Minibinder against a Staphylococcus helix-turn-helix transcriptional regulator

The starting design is an 86-residue helical minibinder that rests mainly with its second and third helices against a Staphylococcus helix-turn-helix transcriptional regulator, possibly just one domain of it. All structures here are computed, and every verdict on binding is a prediction from a modelled interface, not a measurement.

Target: MHDLCKISCISSSETIKLFKRYVGMTPFQYLLHYRLEKCAKQLKLTHNNVTEVAMDCGFSTTSYFIQMFKDKYKVTPKQFQLSH

Starting design: PPVDEIRAALRELLALARKMSGEESKKVAAIVRGMGLIVEMAEKGTPTAEELKDILLKKMEMIRRSPSGYAEEVERLKERIEAAFQ

In silico complex, binder last:
Amino acid sequence: MHDLCKISCISSSETIKLFKRYVGMTPFQYLLHYRLEKCAKQLKLTHNNVTEVAMDCGFSTTSYFIQMFKDKYKVTPKQFQLSH
Amino acid sequence: PPVDEIRAALRELLALARKMSGEESKKVAAIVRGMGLIVEMAEKGTPTAEELKDILLKKMEMIRRSPSGYAEEVERLKERIEAAFQ
């Protein structure tokens, strides 16, 4: 049986709700944004292609990375790289 | 990642949050519980230990800078978490 109450006695669902209320995003979204910021830094510092950047930053597929990067930065990873 | 040591520090931080006033108590508790979920995710393979360390230390620095009156206690817990990744 999976233990849902590792450091407190409230559910994972309630934890996610409260975290979002006070931080403005879910814990999963926080990890996603952390990784997108790491990718953006790598794009500025290297000539690595978009697929390499996605893999290095923990994304399982390049298409998902491109979609999420565009949602956050309003340009594609390639456009971002070329403008920096 | 050193999950047992991290969870022990997070439980102490959660207890410390209960000593804080009003909304600060609720905010810090929510952040600490969320960090606990990220630790659980790391046990299952993602984030990596390196990512987890960076995330935890950044969140603990945010808590330390919060006007709670407990910055020194938070700093000691942050140092304990950092040391656990040795």

Binder helix 1 meets target K6 and I7. Helix 2 crosses a largely nonpolar surface that includes target T15, I16, L18, Y22 and P27. Helix 3 lies along target Y30 and Y34, with binder E51 forming salt bridges to target R35 and K38. Each mutant is made from, and compared with, the working design, meaning the best one so far.

1. K59L makes the modelled interaction stronger. The helix 3 lysine lay against target Y30; leucine keeps that contact and also reaches target F19. An uncharged, branched side chain probably suits this aromatic pocket better. Binder I31 now meets target V23, binder I55 meets target L31, and binder K58 pairs with target E37. This becomes the working design.

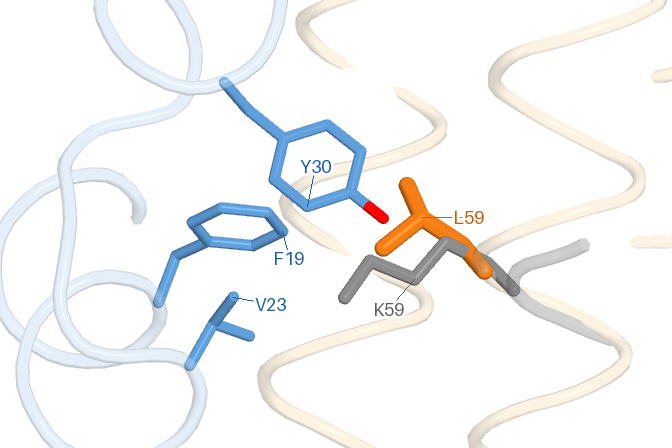
K59L beside target F19, V23 and Y30, with the old side chain gray, the new one orange and target residues blue. Throughout, dashed lines are the polar contacts of just the one model drawn; the text follows the consensus of the predictions, so the two can differ.

2. V32I, E51D and D54E together come out behind in the prediction. In helix 3, the shorter D51 hydrogen-bonds to target Y34 and trades the salt bridge with target R35 for one with K38. E54 stays against Y34 without its hydrogen bond, and I32 in helix 2 makes no lasting contact. Acid length may matter here, though no edit is isolated. The edits are dropped.

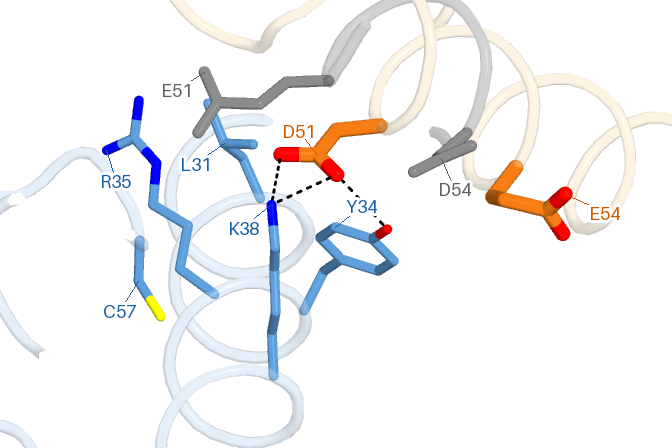
E51D and D54E with target L31, Y34, R35, K38 and C57.

3. The mutant with V32L, L37F and K58M is inferior by the score. In helix 2, F37 touches target S12 and I16 where leucine touched T15 and I16, and L32 contributes no contact. M58 stays on target Y30 but, being neutral, cannot pair with E37. Either the bulky ring or the lost charge could be responsible, and none of the edits is kept.

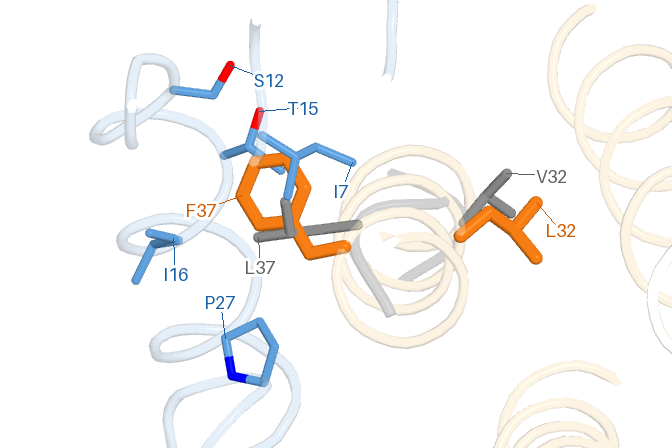
L37F and V32L with target I7, S12, T15, I16 and P27.

4. R7P, R11N and I55L are predicted to destabilize the complex. Both helix 1 positions lose hold of the target's K6–I7 stretch, and proline may also disturb the helix. L55 retains isoleucine's contacts with target Y30, L31 and Y34 and adds a backbone hydrogen bond to Y30. Helix 1 is thus the likelier source of trouble. The working design stands.

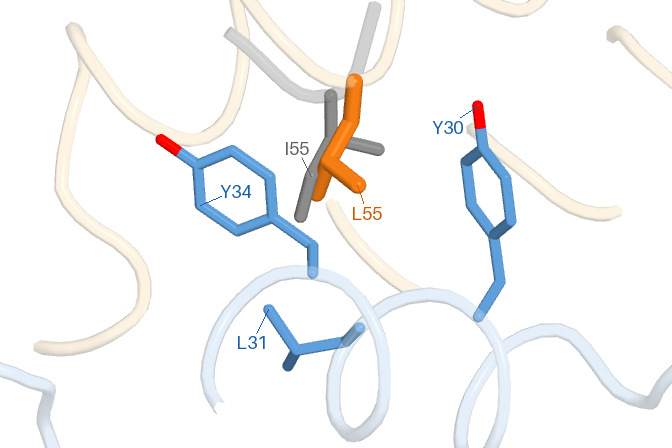
I55L with target Y30, L31 and Y34.

5. With L14S, L37F and E51G, the modelled interaction gets much weaker. G51 gives up the salt bridge to target R35 and most of its contact with Y34. S14 loses leucine's light touch on target I7 and S8. F37 spreads over target S12, T15, I16 and P27, but the binder settles in a different position, so its wider reach need not mean a better fit. The mutant is discarded.

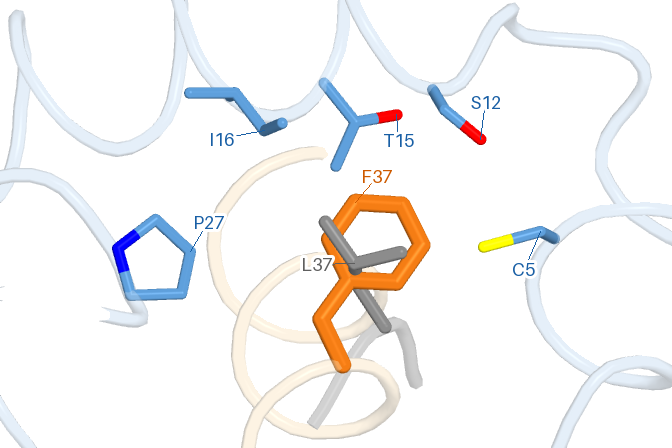
L37F with target C5, S12, T15, I16 and P27.

6. D54V leaves the prediction essentially unchanged. Valine still rests against target Y34 but cannot hydrogen-bond to it as aspartate did, which suggests that this bond is dispensable. The working design keeps D54.

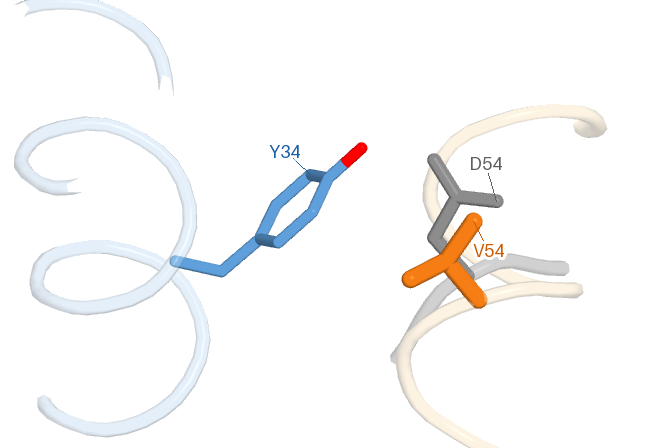
D54V with target Y34.

7. R7N is about level by the score. Asparagine stays in contact with target I7 while giving up both the contact with target K6 and the closeness of like charges. These effects may cancel, or both may be small. R7 stays.

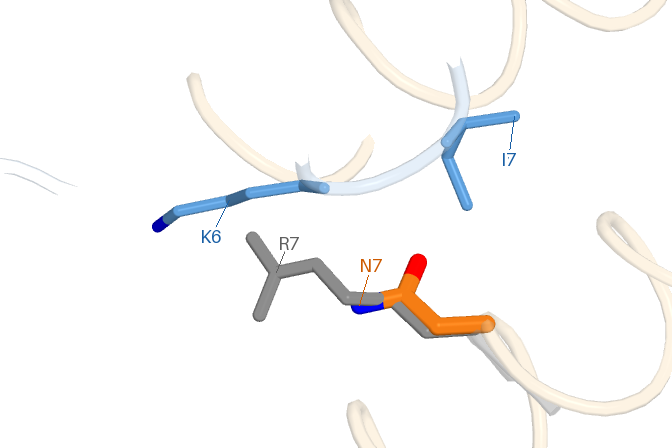
R7N with target K6 and I7.

8. G36I, L37H and L59I make the modelled interaction weaker. The more polar H37 leaves target T15 and I16 for P27. I59 keeps target Y30 but no longer reaches F19, and I36 finds no stable partner. Thinner nonpolar contact on helices 2 and 3 is a plausible cause, and the edits are not retained.

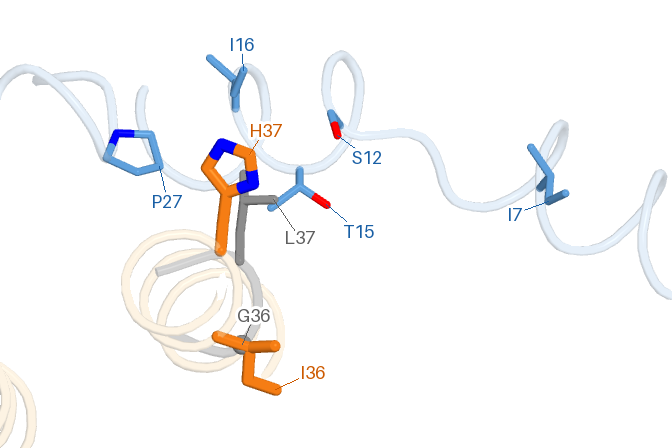
L37H and G36I with target I7, S12, T15, I16 and P27.

9. R33M, I38L and L59H come out behind in the prediction. In helix 2, M33 loses arginine's hydrogen bond to target S8 and its contact with target I10, lying instead against L4, C5, S8 and T15. L38 stays on target P27. H59 still meets target F19 and Y30, though its polar ring may suit them less than leucine does. Binder I31 also loses target V23. Nothing is carried forward.

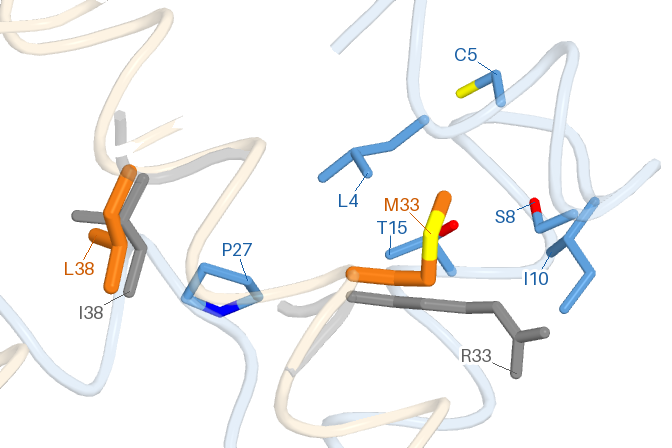
R33M and I38L with target L4, C5, S8, I10, T15 and P27.

10. E40R makes no real difference to the modelled interaction. The helix 2 glutamate touched target K6, whereas arginine contacts and hydrogen-bonds to target H2. This edge of the interface apparently accepts either charge. E40 is kept.

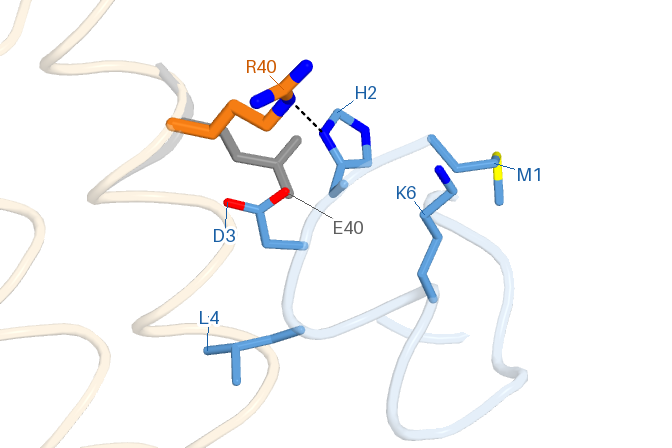
E40R with target M1, H2, D3, L4 and K6.

11. R11K, D54G and K58E together roughly tie with the working design in the prediction. K11 exchanges a hydrogen bond to the target K6 backbone for contact with I7, and G54 only grazes target Y34. E58 replaces the salt bridge to target E37 with a like-charge approach, but it hydrogen-bonds to Y30 and leans on Y34, which may compensate. The edits are not adopted.

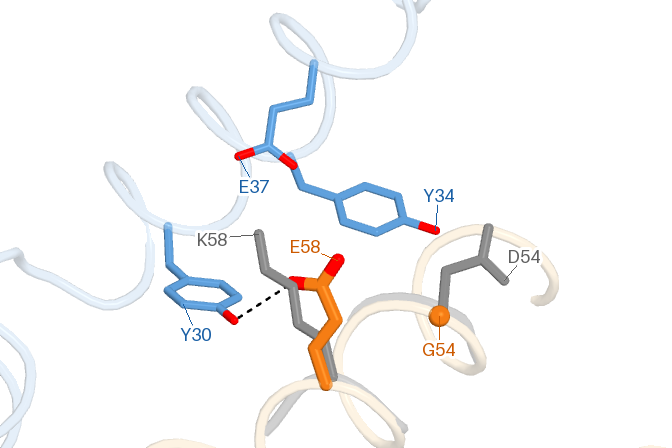
K58E and D54G with target Y30, Y34 and E37.

12. G36P, K44R and E51I are predicted to destabilize the complex. I51 touches target R35 and K38 but offers them no charge, and it leaves Y34. P36 meets target L4 and C5, yet proline within helix 2 may distort it. Position 44 stays clear of the target. The binder moves, losing helix 2 contacts with target I10 and L18, and the mutant is set aside.

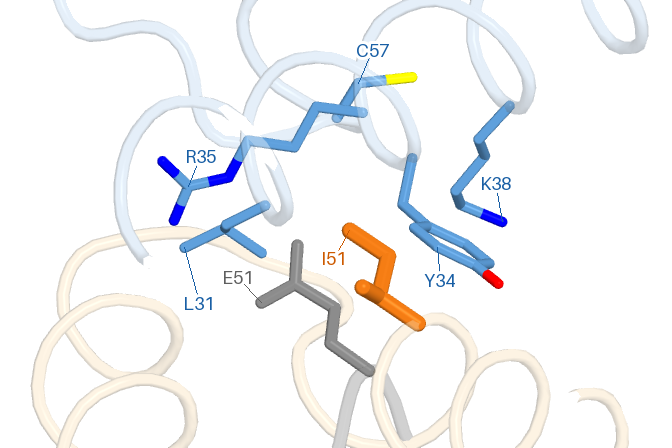
E51I with target L31, Y34, R35, K38 and C57.

13. R7Y, L10F and K44A give about the same predicted result as the working design. Both new helix 1 rings touch target I7, as the old side chains did, and A44 is as uninvolved as lysine was. Extra bulk seems to add little here, and the working design is unchanged.

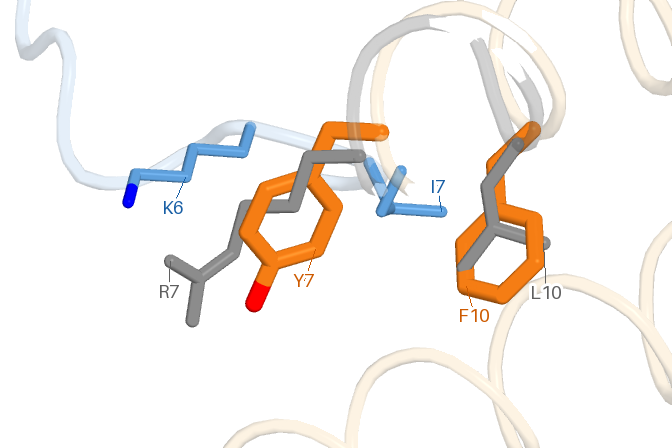
R7Y and L10F with target K6 and I7.

14. The mutant with L10I, I38N and E40V is far inferior by the score. N38 hydrogen-bonds to the backbone of target P27 but puts an amide where a hydrocarbon met the proline ring, perhaps a costly exchange. Binder position 10 moves from target I7 to L4, and V40 leaves target K6 and only brushes L4. The whole binder sits differently, so the cause is uncertain. The edits are dropped.

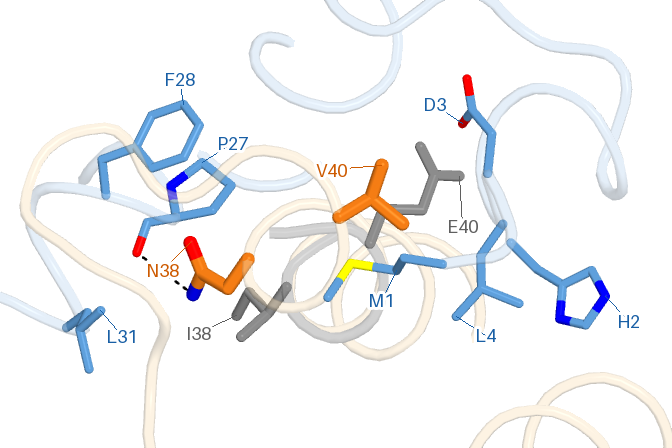
E40V and I38N with target M1, H2, D3, L4, P27, F28 and L31.

15. I31M alone makes the modelled interaction weaker. The helix 2 isoleucine sat against target V23, whereas methionine only skims V23 and F19. Contacts with target I7 and S8 fade too, and a new salt bridge from binder E23 to target R21 does not make up the difference. A compact, branched side chain probably fits better than a flexible one. I31 stays.

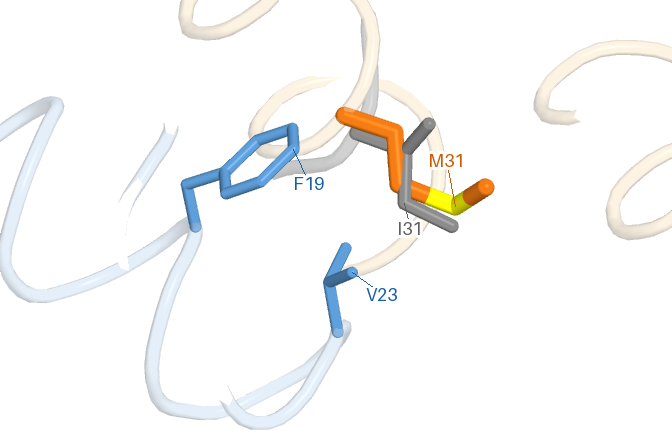
I31M with target F19 and V23.

16. E23H, R33Y and K58R come out ahead in the prediction. Y33 gives up the hydrogen bond to target S8 but covers T15 and L18 as well as S8 and I10. H23 rests against target Y22 instead of hydrogen-bonding to it. R58 keeps the salt bridge to target E37 and moves from Y30 to Y34. Binder L37 also gains target P27. Broader packing may explain the gain, though no edit can be credited alone. All three enter the working design.

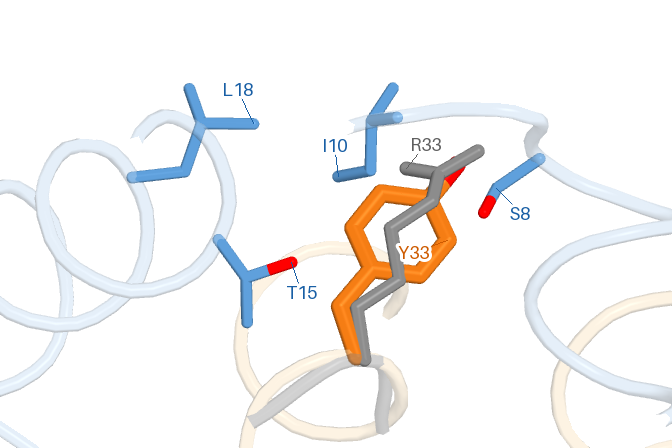
R33Y with target S8, I10, T15 and L18.

The best design is mutant 16, carrying E23H, R33Y, K58R and K59L. It is far superior to the start by the score, and its interface is predicted with confidence.

Final design: PPVDEIRAALRELLALARKMSGHESKKVAAIVYGMGLIVEMAEKGTPTAEELKDILLRLMEMIRRSPSGYAEEVERLKERIEAAFQ

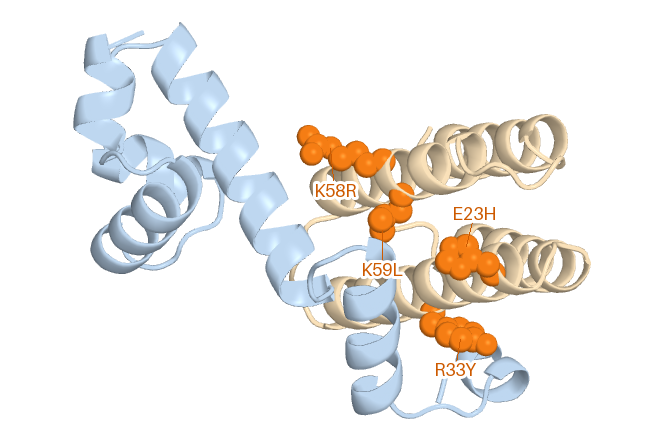
The final complex, with the target pale blue, the binder pale orange and side chains that differ from the start as orange spheres.

The predictions favor a binder that covers this target's nonpolar face with helices 2 and 3. The clearest preferences, each seen in a lone edit, are leucine over lysine at binder position 59, against target F19 and Y30, and isoleucine over methionine at 31, against target V23. Combined edits suggest keeping aliphatic side chains at 37 and 38 for target T15, I16 and P27, and a glutamate at 51 to reach target R35. Binder I55 completes the contact along target Y30, L31 and Y34. Rings at 23 and 33 and arginine at 58 are favored as a set.

Binder positions 7, 40 and 54 tolerate the single substitutions tried. The predictions argue against prolines in the binder's helices, aromatic or polar replacements at 37, a polar residue at 38 and loss of the salt bridge from 51 to target R35, although each of these appears only alongside other edits.